# Side-chain swaps in a nanobody against a bacterial DUF3846 protein

The binder covers a surface of a bacterial DUF3846 domain-containing protein made up of a largely hydrophobic loop, neighboring strands and parts of nearby helices, with acidic residues along its edge. All structures and binding outcomes here come from computation, and none is measured.

Target sequence: MPSGQTKILRTDGTEEIINRKVPWTELETILNCDCFDTVNLHDGHVMLVDDNGIADAKQINHKATDLYHGVCRPGTTFPIVGDVAIVWDEDFA

Starting nanobody (VHH): EVQLVESGGGLVQPGGSLRLSCAASGSISSFKVMAWYRQAPGKGRELVAGIFSSGLTFYADSVKGRFTISRDNAKNTLYLQMNSLRPEDTAVYYCAFIRRGYGSGDEIDYWGQGTLVTVSS

Modelled complex:
Amino acid sequence: MPSGQTKILRTDGTEEIINRKVPWTELETILNCDCFDTVNLHDGHVMLVDDNGIADAKQINHKATDLYHGVCRPGTTFPIVGDVAIVWDEDFA
Amino acid sequence: EVQLVESGGGLVQPGGSLRLSCAASGSISSFKVMAWYRQAPGKGRELVAGIFSSGLTFYADSVKGRFTISRDNAKNTLYLQMNSLRPEDTAVYYCAFIRRGYGSGDEIDYWGQGTLVTVSS
Repeated sequence: MPSGQTKILRTDGTEEIINRKVPWTELETILNCDCFDTVNLHDGHVMLVDDNGIADAKQINHKATDLYHGVCRPGTTFPIVGDVAIVWDEDFA
Repeated sequence: EVQLVESGGGLVQPGGSLRLSCAASGSISSFKVMAWYRQAPGKGRELVAGIFSSGLTFYADSVKGRFTISRDNAKNTLYLQMNSLRPEDTAVYYCAFIRRGYGSGDEIDYWGQGTLVTVSS
């Protein structure tokens, strides 16, 4: 993903590219959450995950789960739930 | 502090069934994820099945349709019903309880001591 873009992965499998850096507070609205967990990806990206998604009974996000498992020990991790955002690590700071 | 004790392992013939139990010494309602892992000799631990606090379940592809995870919050116990067992299911089975989210990887907060399941004729 090119620098300065934000990708949204939805639980229904749809993807959206936003051709700008998205402010933190706008991402909370897009993801319908109050607080994020972060997952560092191999390629300098960070995946933002709803910190309360499990408690709020959000659905499994299969595409996000594949990305998460790609940076984990094989066969060791549980799935990602909820919509996620993917941003560049340097854009997140 | 929560202690986890597995039981129900044993020797069983291929095609047989076993039910594993994981008794917790305290309330299980505060954990985000409760799961079963297994480790065959000389291999790493692998996820078998899990249940989120919401009740949503998930399974490794190798056991899907044969194993069923469940819980009883009143008894603070996690279960794994294993049907149609195969020799490749032979492993030490561990329960694992997770209170934390995704942030620092998949750190497990509590492990049981394990129960051996052997599937052999």

Numbering is sequential along each chain rather than by an antibody scheme. Every swap is made in the binder and compared with the incumbent, the best design up to that step.

## Step 1: G103->S

The G103->S variant is predicted to bind about as tightly as the incumbent. In CDR3, the glycine only grazes target D37 and T38, whereas serine hydrogen-bonds to D37 through both backbone and side chain. These bonds may merely replace bonds to water, and the swap is not kept.

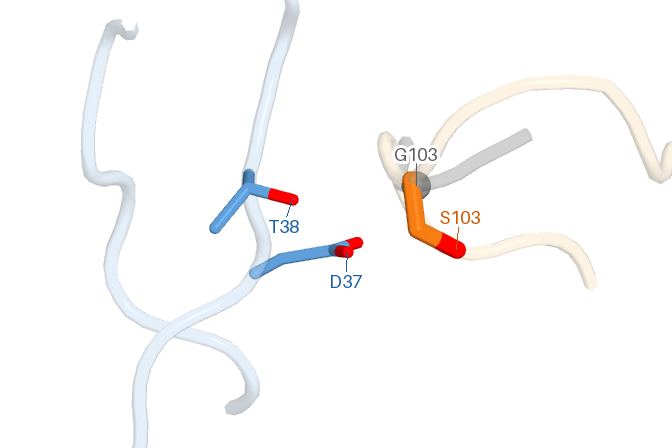
G103->S beside target D37 and T38, with the old side chain gray, the new one orange and target residues blue. Each close-up shows one of several predicted models, with close polar atoms joined by dashes; the discussion ignores those that don't recur across predictions.

## Step 2: F52->L and I98->P

The computed call for F52->L with I98->P is that binding is sharply down. In the incumbent, F52 of CDR2 lies against target I54, F78, P79 and V81, and I98 of CDR3 meets target F78. The variant cannot be placed reliably. Leucine removes an aromatic face and proline constrains the backbone, so either could be responsible. Both are dropped.

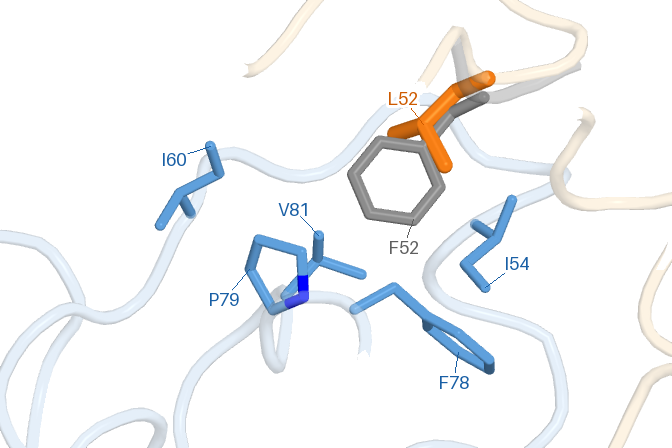
F52->L, laid onto the earlier pose, with target I54, F78, P79 and V81.

## Step 3: Y102->A

Edited by Y102->A, the binder is expected to bind far less strongly. This CDR3 tyrosine nestles among target V49, I54, Y68, F78, P79 and I80, and hydrogen-bonds to the backbone of P79 and V81. Alanine can neither fill that pocket nor make those bonds, and no dependable pose emerges. The tyrosine appears to anchor the starting design, and it stays.

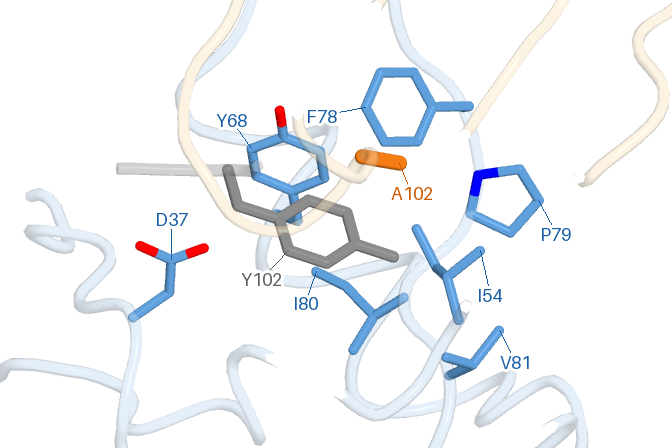
Y102->A, laid onto the earlier pose, with target I54, Y68, F78, P79, I80 and V81.

## Step 4: G101->L and G103->Y

In the model, G101->L with G103->Y appears to boost binding. Both CDR3 glycines only skim the target near D37. Now L101 rests on target I54 and F78, while Y103 contacts V49, Y68, P79 and I80 and hydrogen-bonds to D37 and the P79 backbone, taking over much of the role of binder Y102.

The pose shifts: binder L47 gains target F78, K32 loses its bonds to target D51, and Y37 loses its bond to target T76. Added hydrophobic burial probably outweighs these losses, though neither swap can be credited alone. Both are carried forward.

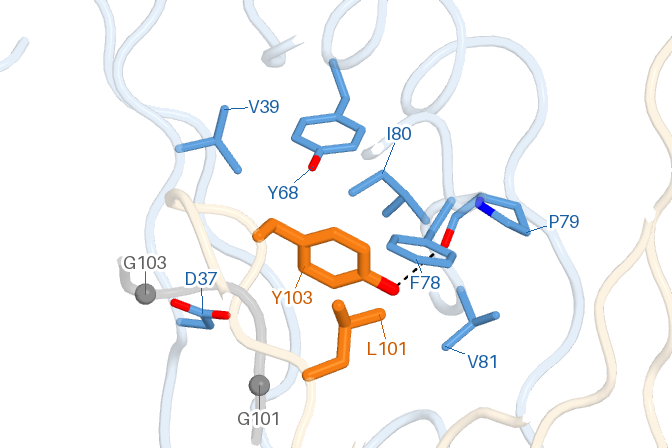
G101->L and G103->Y, with the old binder laid onto the new pose, near target D37, Y68, F78, P79 and I80.

## Step 5: D106->Y

The predicted effect of D106->Y is to strengthen binding. The CDR3 aspartate sits just within reach of target R73 and T76. Tyrosine lies against target T76 and F78 and hydrogen-bonds to T76, plausibly suiting a loop that offers both polar and nonpolar surface. Binder F58 also gains target T77, and S104 bonds to the target T38 backbone. This variant becomes the incumbent.

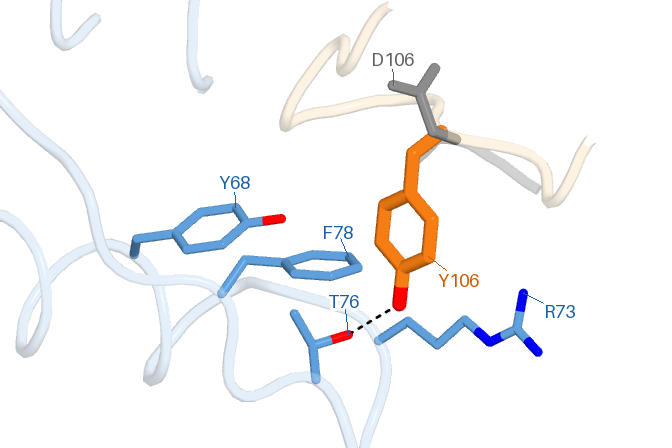
D106->Y with target Y68, R73, T76 and F78.

## Step 6: F52->W

The F52->W variant is predicted to bind much less tightly than the incumbent. Tryptophan keeps target I54 and P79 but trades V81 for F78, and the contacts just gained by binder F58 and S104 disappear. The larger ring may unsettle the surrounding fit, despite some new contacts elsewhere. F52 is retained.

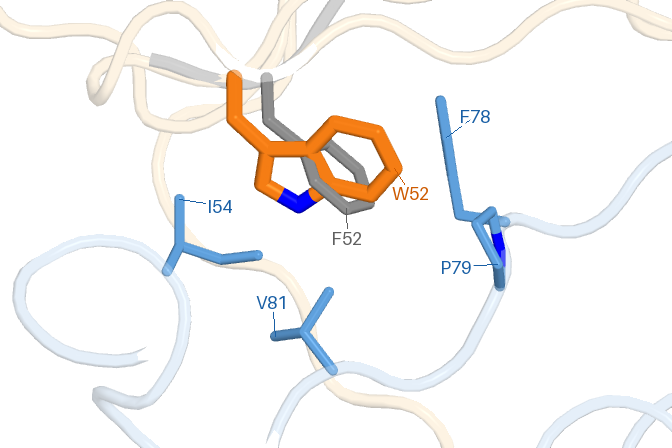
F52->W with target I54, F78, P79 and V81.

## Step 7: F58->Y and Y103->H

For F58->Y with Y103->H, modelled binding is steeply down. F58 of CDR2 covers target T77, F78 and P79, and Y103 occupies the pocket by target V49 and I80. The variant has no trustworthy pose. Both swaps add polarity at hydrophobic contacts, a possible cause that cannot be pinned on either. Neither is kept.

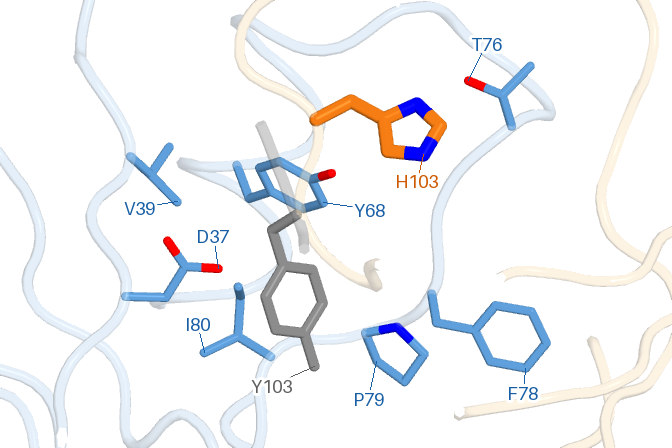
Y103->H with target D37, Y68, F78, P79 and I80.

## Step 8: Y103->S and Y106->D

With Y103->S and Y106->D, the binder is expected to hold the target far less strongly. Serine leaves the pocket and only brushes target T38, while aspartate gives up target T76 and bonds to Y68. The pose moves, and binder Y102 returns to target V49 and P79, apparently without making up for the lost rings. The incumbent stands.

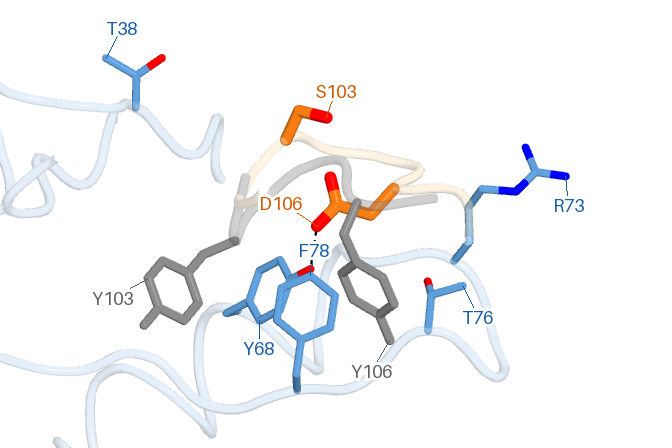
Y103->S and Y106->D, with the old binder laid onto the new pose, near target T38, Y68, T76 and F78.

## Step 9: F52->M

In the prediction, F52->M appears to compromise binding severely. Methionine touches the same target I54, P79 and V81 as phenylalanine, and binder S104 simply moves its bond from target T38 to D37. The contacts do not explain the loss. Together with the tryptophan result, it suggests a need for a rigid ring of phenylalanine's size, and F52 stays.

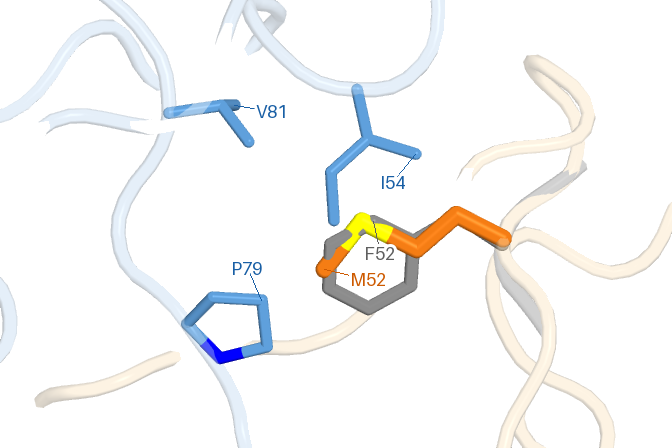
F52->M with target I54, P79 and V81.

## Step 10: L56->I

What L56->I does to computed binding is strengthen it. Both side chains at this CDR2 position lean on target I60, so the contacts offer no explanation. Isoleucine branches closer to the backbone and may fit better or steady the loop. The swap is carried forward.

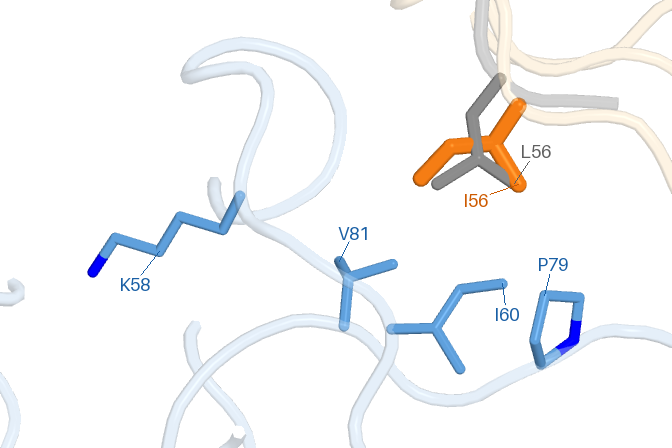
L56->I with target K58, I60, P79 and V81.

## Step 11: I56->L and G105->Y

The variant carrying I56->L and G105->Y is predicted to bind less tightly than the incumbent. Position 56 still meets target I60, CDR3 position 105 makes no lasting contact as either residue, and binder K32 loses target A55. Undoing the previous swap could account for the decline, leaving the tyrosine's effect uncertain. Both are discarded.

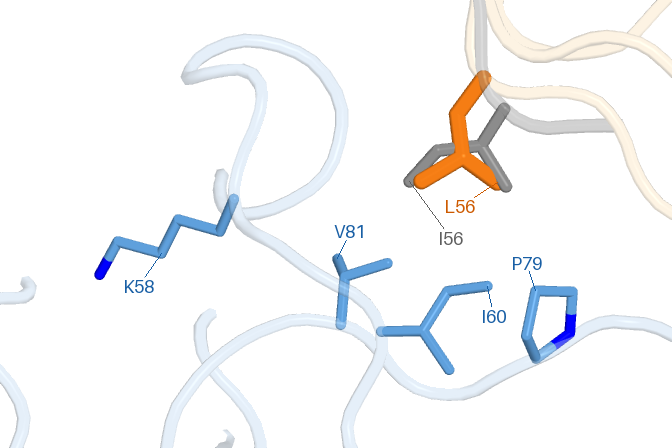
I56->L with target K58, I60, P79 and V81.

## Step 12: Y106->D

The call for Y106->D alone is that predicted binding is down. In this incumbent, tyrosine spans target R73, T76 and F78 and hydrogen-bonds to T76. Aspartate forms a salt bridge with R73 but loses F78 and the T76 bond. An exposed charge pair seems worth less than the ring's broad contact, in agreement with step 5. Y106 remains.

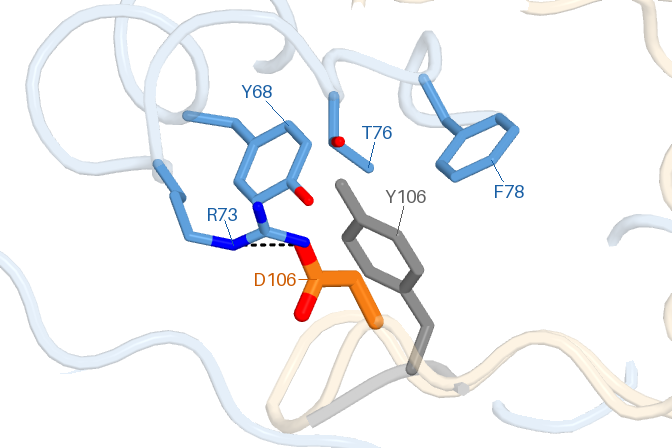
Y106->D with target Y68, R73, T76 and F78.

## Step 13: K32->H

Edited by K32->H, the binder is expected to bind about as strongly. The CDR1 lysine touches target I54 and A55, and histidine keeps only I54, while hydrogen bonds elsewhere are exchanged. With its salt bridge to target D51 already gone since step 4, the lysine's charge may matter little. The incumbent is unchanged.

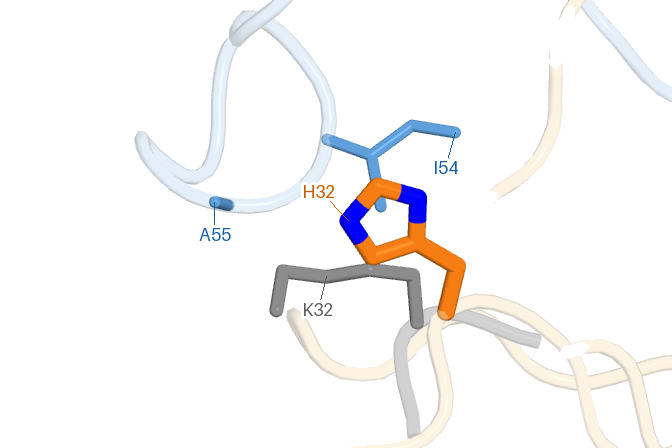
K32->H with target I54 and A55.

## Step 14: Y59->N and Y103->L

As modelled, Y59->N with Y103->L appears to compromise binding heavily. Y59 of CDR2 only grazes target T77, and asparagine makes no lasting contact. L103 still reaches target V49, Y68 and I80 but loses P79, including the backbone bond that requires a hydroxyl. Binder R100 also loses its salt bridge with target D51. The pocket change is the likelier cause, though it is not isolated. Neither swap is kept.

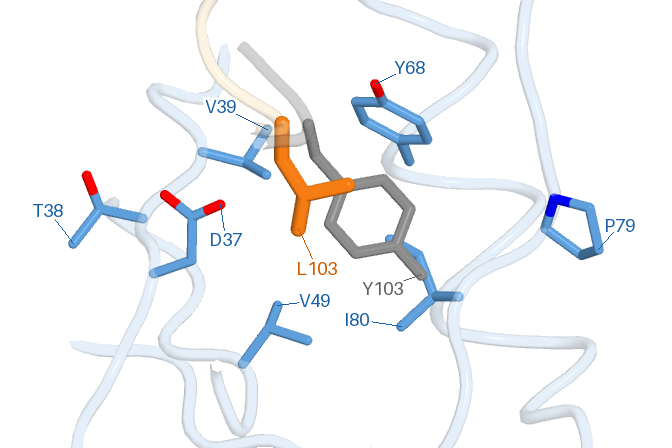
Y103->L with target D37, V39, V49, Y68, P79 and I80.

## Step 15: S54->L and Y106->M

The computed effect of S54->L with Y106->M is to weaken binding greatly. In CDR2, leucine adds target A55 to the serine's contact with A57. Methionine keeps target T76 and F78 but loses the T76 hydrogen bond and the side-chain contact with R73. Either the added bulk or the lost ring could be at fault, and both swaps are dropped.

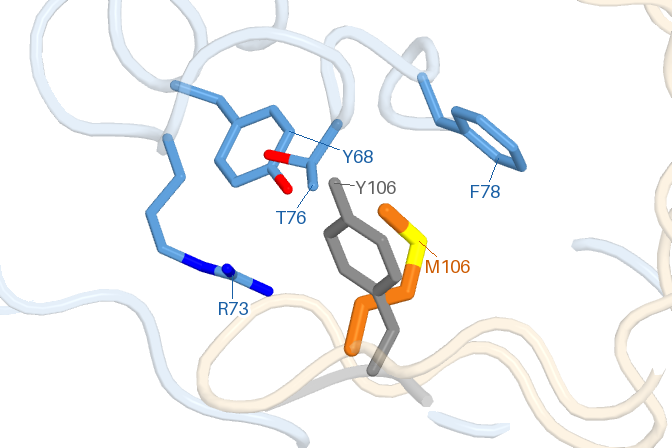
Y106->M with target Y68, R73, T76 and F78.

## Step 16: L101->I and Y106->R

The variant with L101->I and Y106->R is predicted to bind far less tightly than the incumbent. Isoleucine preserves contact with target I54 and F78. Arginine leaves target R73 and T76 for T77 while keeping F78, and binder Y103 loses some contact with target P79. Repulsion from R73 may contribute, but the swaps are not separated. Neither is kept.

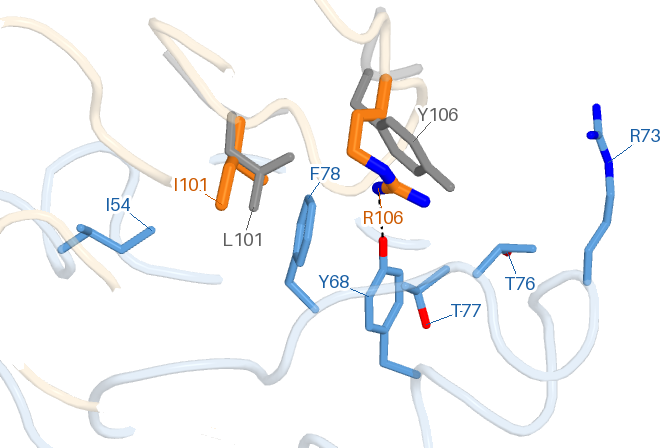
L101->I and Y106->R with target I54, R73, T76, T77 and F78.

## The final design

The best design is that of step 10, carrying L56->I, G101->L, G103->Y and D106->Y. It is predicted to bind far better than the starting nanobody, with a confidently modelled interface.

Final sequence: EVQLVESGGGLVQPGGSLRLSCAASGSISSFKVMAWYRQAPGKGRELVAGIFSSGITFYADSVKGRFTISRDNAKNTLYLQMNSLRPEDTAVYYCAFIRRLYYSGYEIDYWGQGTLVTVSS

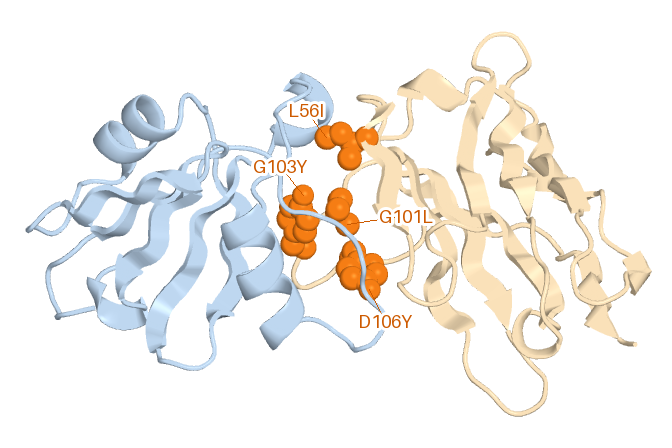
The whole final complex, with the target pale blue, the binder pale orange and side chains that differ from the start as orange spheres.

## What the predictions favor

The predictions favor hydrophobic coverage of the target loop from T76 to V81, together with I54. Target F78 is central, surrounded by binder V33, L47, F58, I98, L101 and Y106. A CDR3 tyrosine, first at 102 and finally at 103, fills the pocket by target V49, Y68 and I80 and bonds to the P79 backbone. Tyrosine is also preferred at binder 106, against target R73 and T76. In CDR2, phenylalanine suits position 52, and isoleucine is favored over leucine at 56. Binder R100 and S104 add polar contacts with target D51, N52 and T38, though neither is varied.

The predictions argue against removing the pocket tyrosine, placing tryptophan or methionine at binder 52, or trading Y106 for a salt bridge. Histidine, serine or leucine at 103 and methionine or arginine at 106 also fare poorly, but only in paired swaps. Extra hydrogen bonds to target D37 alone bring no predicted gain.